Scientist: Which surface of the target does this nanobody cover? The target is a bacterial SCP2 domain-containing protein.

Its sequence is: MDLATLTAGMKERIEAKPAFGNSVKFDFGDAGKIHIDGKNGNTVTNDDGAADCTLKIALGDFIDMVEGRLNGMNAFMSGKLKVDGDMSVAMKLQSIIG

The starting nanobody, numbered sequentially along the chain rather than by an antibody scheme, is: QVQLVESGGGMVQPGGSLRLSCAASGFSISTYIMSWVRRAPGKGPEWVSTINDKGDLTSYADSVKGRFTISRDNAKNTLYLQMNSLKPEDTALYYCTAIPARSGKGLTPESLYWGQGTQVTVSS

Computed backbone of the complex, before any changes:
């Protein structure tokens, strides 16, 4: 599973839903980014930009989270996930996309 | 001097209930995300539940969903865990943790405040 597939999956999960109201950026380092702008619809891109919450995680670990093999808090405690900004925004996103 | 002190642990029979408390001092929990983490004998830490700073978003590990309820009372500076339908598998040292809800710098595990834990033992 690659960045393009993960981006398409994120679009499918959120673009049809009511505007999220905040922005979130998943930062995979050299592997790229997924940016969700819930302030202007629910626009999902691979562009860099500011976000209310930035989640820094390796792409492989993110795939594990999406597929249910890795819990987000366990990822954080094990050092796989670094969080910058408003963590409640990340929790809100999780509640919306499952 | 930041401190988290857990209480309310003890020995209970399977199917029983306990209510854990975590009293914070040296800071206000009102701007912190609070969690319960447990460590069973011979195992590493296992996340149990998280509640956001406002108290309107909660999450639970699959193993405790429907049985445990996290709550907070910001006026009392205290976090709670109501544990119902306890199983032997719930036997562990239960820790309270806190982390700032917002940060201008990346948060890491070193950013967590930890209590010393309270023992829960579920045995016949």
């Amino acid at each position: 599973m690659d960045l393009a597939t993960l981006t398409a999956g994120m679009k499918e999960r959120i673009e049809a839903k009511p505007a999220f109201g905040n922005s979130v950026k998943f930062d995979f380092g050299d592997a790229g980014k997924i940016h969700i702008d819930g302030k202007n619809g629910n626009t999902v891109t691979n562009d860099d930009g500011a976000a209310d919450c930035t989640l820094k995680i390796a792409l492989g670990d993110f795939i594990d989270m999406v597929e249910g093999r890795l819990n987000g808090m366990n990822a954080f405690m094990s050092g796989k996930l670094k969080v910058d900004g408003d963590m409640s925004v990340a929790m809100k996103l999780q509640s919306i996309i499952g | 001097q930041v401190q988290l002190v857990e209480s309310g642990g003890g020995m209970v029979q399977p199917g029983g209930s306990l209510r854990l408390s975590c009293a914070a001092s040296g800071f206000s929990i009102s701007t912190y995300i609070m969690s319960w983490v447990r460590r069973a004998p011979g195992k590493g830490p296992e996340w149990v539940s998280t509640i956001n700073d406002k108290g309107d978003l909660t999450s639970y590990a699959d193993s405790v969903k429907g049985r445990f309820t996290i709550s907070r009372d910001n006026a009392k500076n205290t976090l709670y865990l109501q544990m119902n339908s306890l199983k032997p598998e719930d036997t562990a040292l239960y820790y309270c943790t806190a982390i700032p809800a917002r940060s201008g710098k990346g948060l890491t595990p070193e950013s967590l405040y930890w209590g010393q834990g309270t023992q829960v033992t579920v045995s016949s």

Colleague: It covers a hydrophobic, helical patch formed by target Met73, Phe76, Met77, Met87 and Met91, plus the neighboring strand and loop from Lys82 to Asp86. The binder's framework and CDRs share the patch, while CDR3 makes backbone hydrogen bonds to target Val83, Gly85 and Met87. All structures and binding changes here are computed predictions, not laboratory measurements.

Scientist: Let's compare each mutant with the best design so far, the baseline. What does L57D do?

Colleague: It is predicted to impair binding, so the baseline stays. Binder Leu57, in CDR2, rests against target Met91 and Lys92, whereas aspartate hardly reaches either. A short, charged side chain probably makes a poor partner for methionine and the hydrocarbon stem of lysine.

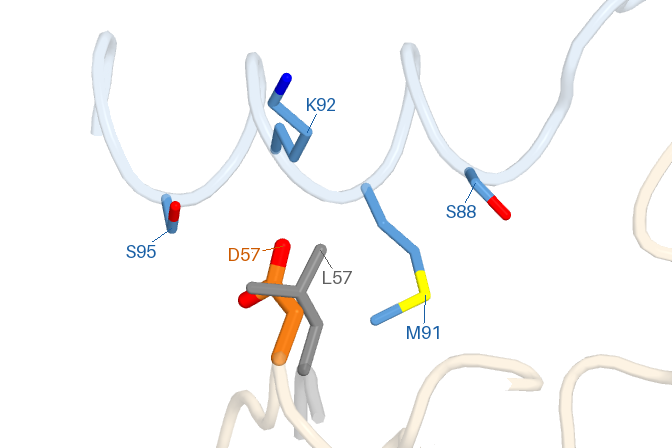
L57D beside target Ser88, Met91, Lys92 and Ser95, with the old side chain gray, the new one orange and target residues blue. Throughout, dashed lines are the polar contacts of just the one model drawn; a bond that most other predictions lack is treated as absent in the text.

Scientist: What about A101K, in CDR3?

Colleague: Predicted binding is essentially unchanged, and alanine stays. Both residues form a backbone hydrogen bond with target Met87. That bond needs no particular side chain, which may explain why lysine is tolerated.

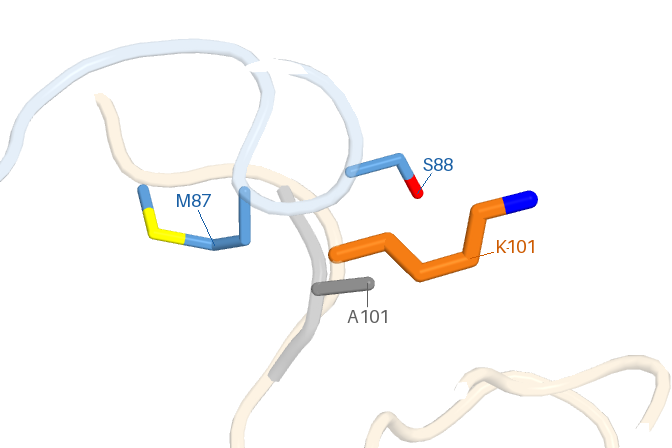
A101K with target Met87 and Ser88.

Scientist: And S103P, in the same loop?

Colleague: That is expected to hurt, and it is dropped. Binder Ser103 bonds backbone to backbone with target Gly85, while proline only grazes Gly85 and Met87. Proline lacks an amide hydrogen and restricts the backbone, and either property could disrupt the pairing.

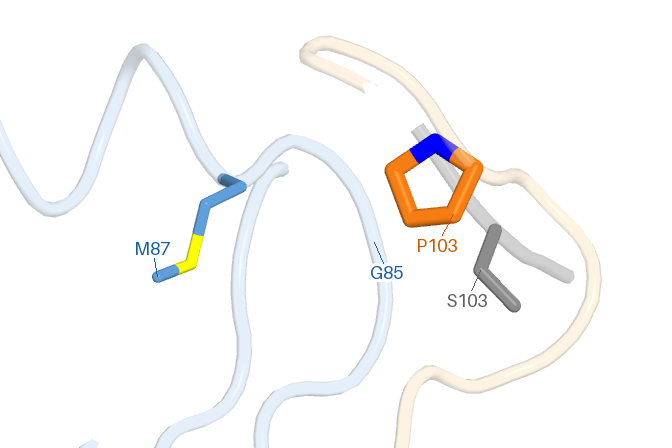
S103P with target Gly85 and Met87.

Scientist: How does S103R+G104K+L107G fare?

Colleague: This mutant is predicted to bind far more weakly. In the baseline, which stands, binder Ser103 bonds to target Gly85 and binder Gly104 brushes target Asp84. Binder Leu107 pairs with the backbone of target Val83 and leans on Met87. The mutant has no reliable modelled placement, so I can't describe its contacts or blame any one substitution.

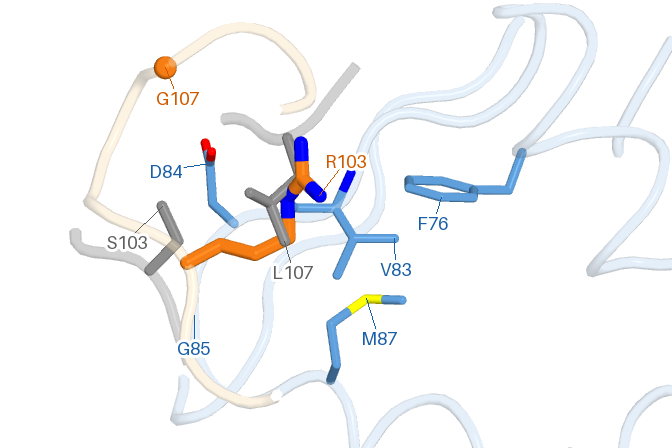
S103R and L107G with target Phe76, Val83, Asp84, Gly85 and Met87.

Scientist: What happens with N52S+K105T+P109A?

Colleague: It is predicted to improve binding greatly and becomes the baseline. In CDR2, binder Ser52 lies against target Met91 as asparagine does. In CDR3, Thr105 is as marginal to target Val83 and Asp84 as lysine. Binder Ala109 keeps proline's contact with target Met77 but gives up Gly79. Removing the proline ring might let the loop settle better, but the contacts don't explain so large a gain, and the three substitutions come together.

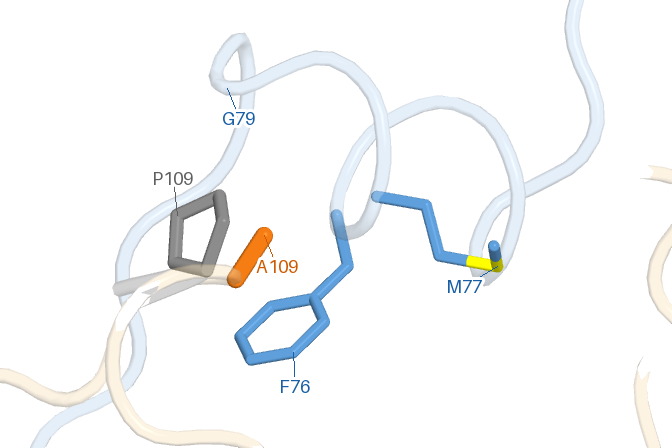
P109A with target Phe76, Met77 and Gly79.

Scientist: From that baseline, what does I33V+T105Q+L107Y do?

Colleague: It is expected to hurt badly, so none of it is kept. In CDR1, shortening binder Ile33 to valine preserves contact with target Met87 but loses Met91. Binder Gln105 only skims target Asp84. Binder Tyr107 retains the backbone bond to target Val83 and adds packing against Phe76, Val83 and Met87. Added contact evidently doesn't guarantee a better prediction, though the cause isn't isolated.

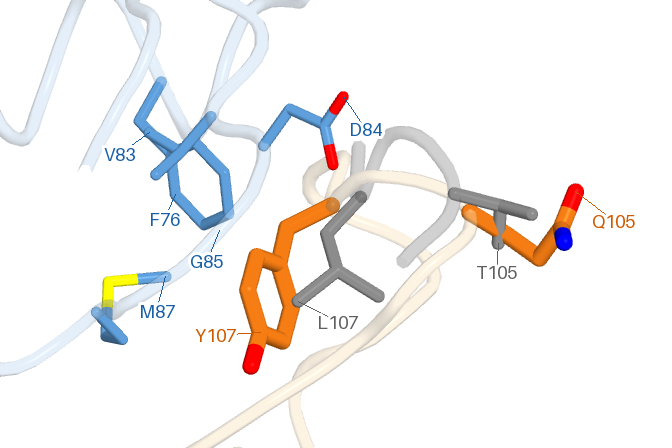
L107Y and T105Q with target Phe76, Val83, Asp84, Gly85 and Met87.

Scientist: And S111T?

Colleague: It is expected to make little difference, and serine stays. Neither residue at this CDR3 position has a lasting contact with the target, so the extra methyl group probably has little to act on.

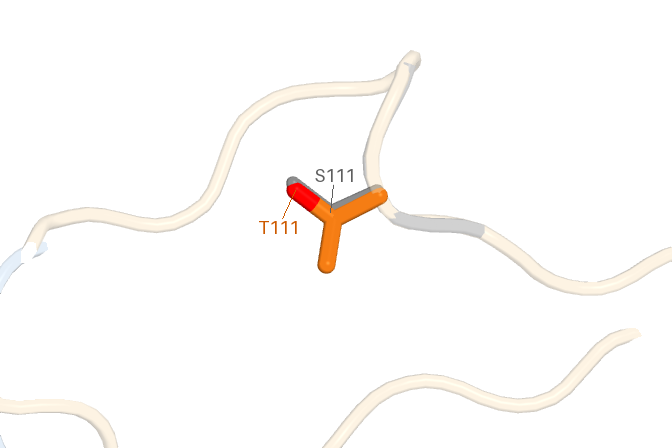
S111T, with no target residue close enough to be drawn.

Scientist: What about L107D?

Colleague: Predicted binding is much weaker, so leucine remains. Binder Asp107 still makes the backbone bond to target Val83, which points to the side chain. This position sits near target Phe76 and Met87, where a carboxylate would probably shed water without finding a polar partner.

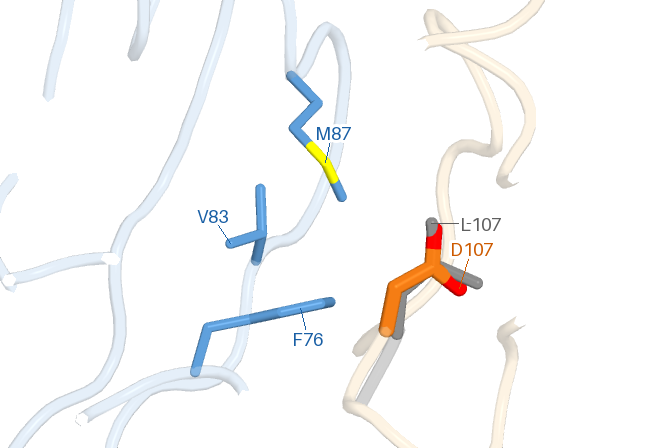
L107D with target Phe76, Val83 and Met87.

Scientist: How does L57F+A101F+G106N compare?

Colleague: It is predicted to impair binding severely and is set aside. Binder Phe57 keeps target Met91 but loses Lys92. Binder Phe101 retains the backbone bond to target Met87 and adds contact with Ser88. In CDR3, Gly106 has a backbone bond to target Asp84, whereas asparagine bonds to target Lys56 instead. Binder Ser52, Ile99 and Arg102 also lose their packing on target Met91, Phe76 and Asp86, respectively. The combined bulk may shift the interface.

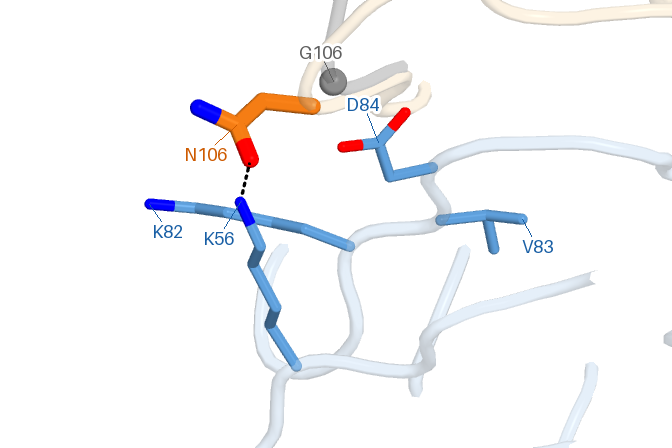
G106N with target Lys56, Lys82, Val83 and Asp84.

Scientist: What does S103G do?

Colleague: The mutant is predicted to bind about as well as the baseline, which stays. Binder residue 103 loses its backbone bond to target Gly85, but neighboring Gly104 takes it over, and binder Gly106 gains one to target Val83. A flexible loop seems able to rearrange its pairing, which proline at 103 may prevent.

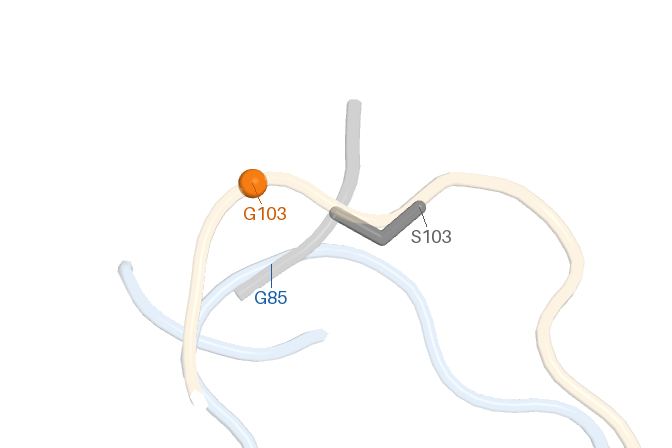
S103G with target Gly85.

Scientist: And S35G+L107F+L112W?

Colleague: That combination is expected to hurt a great deal and isn't carried forward. In the baseline, Ser35 in CDR1 lightly touches target Met73, binder Leu107 bonds to target Val83, and Leu112 in CDR3 sits against target Phe76. Two larger aromatic rings might crowd this area, but the mutant's position on the target is too uncertain to tell.

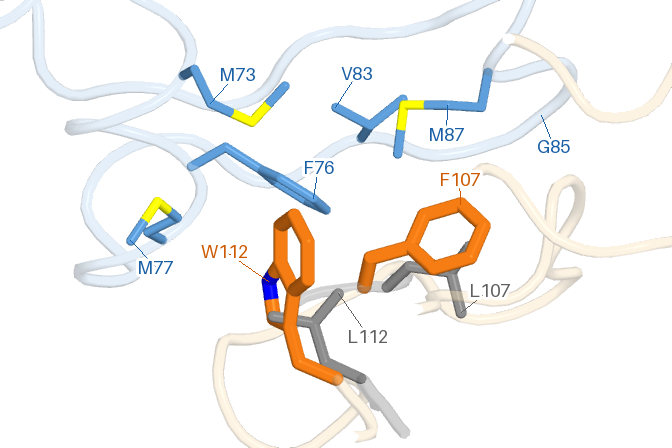
L107F and L112W with target Met73, Phe76, Met77, Val83, Gly85 and Met87.

Scientist: What about I99V?

Colleague: This mutant is predicted to bind more tightly, making it the new baseline. Binder Ile99, near the start of CDR3, presses on target Phe76 and Met87, while valine only just reaches them. Less contact doesn't itself explain a gain. Possibly the smaller side chain, still hydrophobic, leaves its neighbors room to fit.

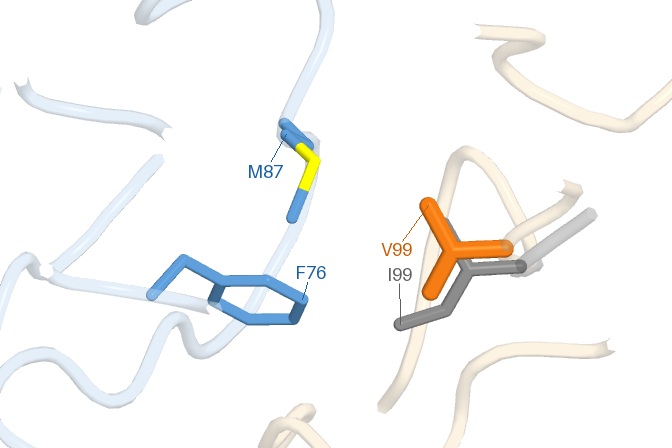
I99V with target Phe76 and Met87.

Scientist: How does L57W+V99F+L107I fare?

Colleague: Much weaker binding is predicted, so the baseline holds. There, binder Leu57 covers target Met91 and Lys92. Binder Leu107 bonds to target Val83 and nestles against Phe76 and Met87, the pair that binder Val99 grazes. Phenylalanine might overfill that shared space, but the mutant has no dependable modelled arrangement, and either other substitution could contribute.

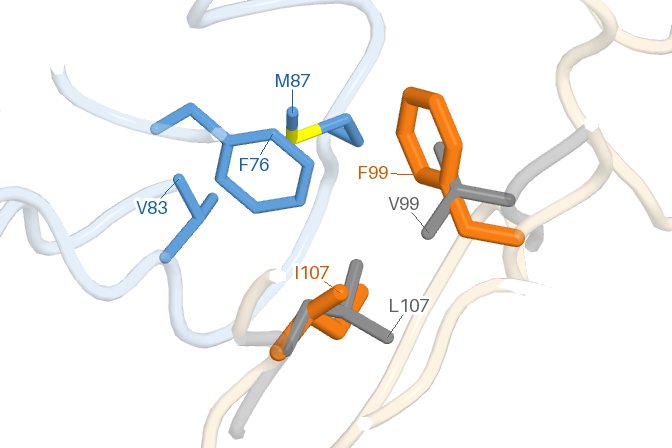
L107I and V99F with target Phe76, Val83 and Met87.

Scientist: What happens with T31G+V99I+A109P?

Colleague: It is predicted to impair binding sharply and is dropped. Binder position 31, in CDR1, has no persistent target contact either way. Binder Ile99 meets target Phe76 more fully than valine, and binder Pro109 touches target Met77 as alanine does. These two restore starting residues, so the loss fits the earlier gains, although glycine could also loosen CDR1.

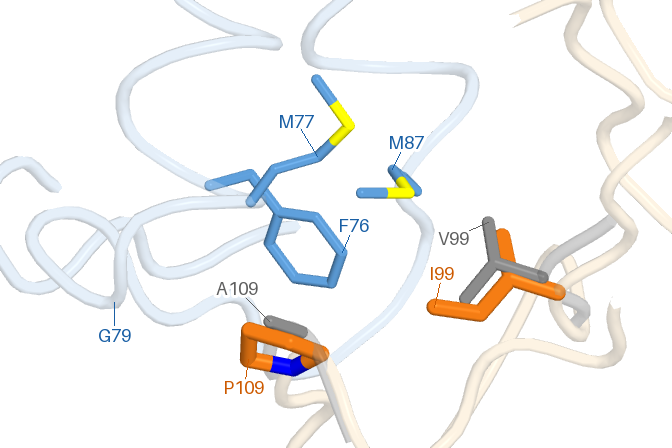
A109P and V99I with target Phe76, Met77, Gly79 and Met87.

Scientist: And R102G?

Colleague: That substitution is expected to hurt greatly, so arginine stays. Binder Arg102, in CDR3, lies against target Asp86 and forms a salt bridge with it. Glycine makes only glancing contact with target Gly85, Asp86 and Met87. The flanking backbone bonds, from binder Ala101 to target Met87 and binder Ser103 to target Gly85, also disappear, though binder Gly104 picks up the latter. Arginine probably both matches the charge and steadies the loop.

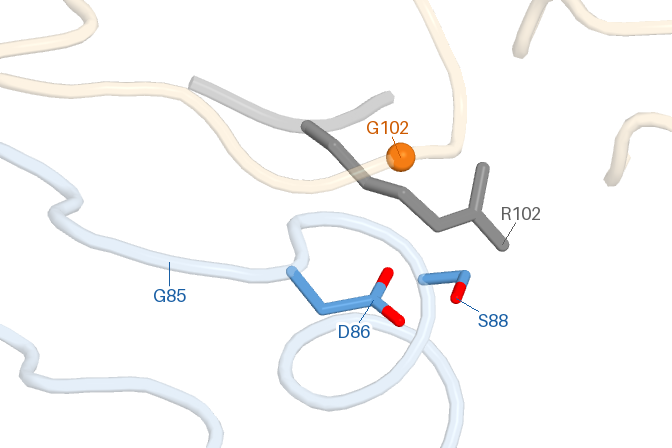
R102G with target Gly85, Asp86 and Ser88.

Scientist: What does A109I do?

Colleague: The mutant is predicted to bind far more weakly, and alanine is kept. Binder Ile109 still contacts target Met77, and binder Leu112 gains contact with it too, so lost packing isn't the explanation. Together with the proline mutants, this suggests that the position suits a small residue without a ring or branch.

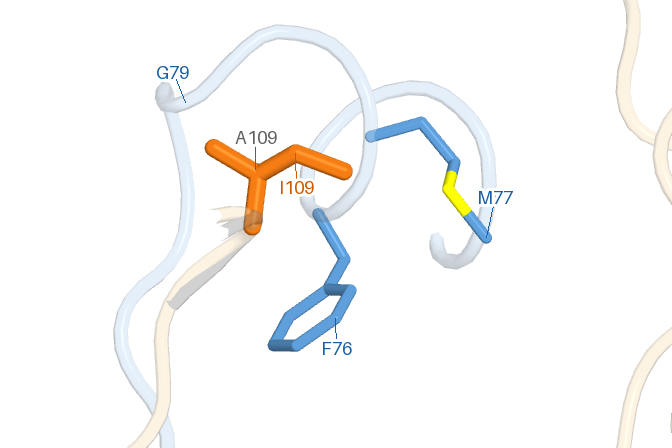
A109I with target Phe76, Met77 and Gly79.

Scientist: Which design comes out best overall?

Colleague: The one carrying N52S+I99V+K105T+P109A. It is predicted to bind far more tightly than the starting nanobody, and its interface is modelled with confidence.

Its sequence is: QVQLVESGGGMVQPGGSLRLSCAASGFSISTYIMSWVRRAPGKGPEWVSTISDKGDLTSYADSVKGRFTISRDNAKNTLYLQMNSLKPEDTALYYCTAVPARSGTGLTAESLYWGQGTQVTVSS

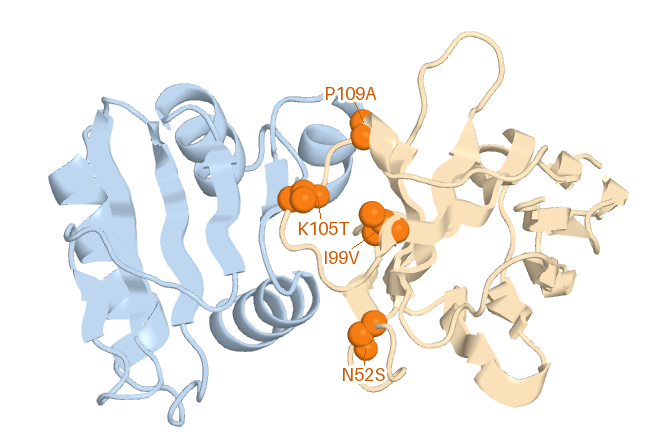
The whole final complex, with the target pale blue, the binder pale orange and the side chains of N52S+I99V+K105T+P109A as orange spheres.

Scientist: So what does this target want from a binder?

Colleague: The predictions favor a CDR3 whose backbone follows the target's strand and loop, with binder Ala101, Ser103, Gly106 and Leu107 bonding to target Met87, Gly85, Asp84 and Val83, respectively. Among the binder's side chains, single substitutions support arginine at 102 opposite target Asp86, leucine at 107 beside target Phe76 and Met87, and leucine at 57 over target Met91 and Lys92.

Binder Ile33, Val37, Trp47, Leu112 and Trp114 also cover the hydrophobic patch, though none is varied alone. Near target Phe76 and Met77, modest size is favored, with valine at binder position 99 and alanine at 109.

On the binder, the predictions argue against aspartate at 57 or 107, proline at 103, glycine at 102 and isoleucine at 109. Every mutant that adds aromatic rings also fares much worse, although each carries several substitutions. The favored binder keeps the backbone pairing and salt bridge, and covers the methionines without extra bulk.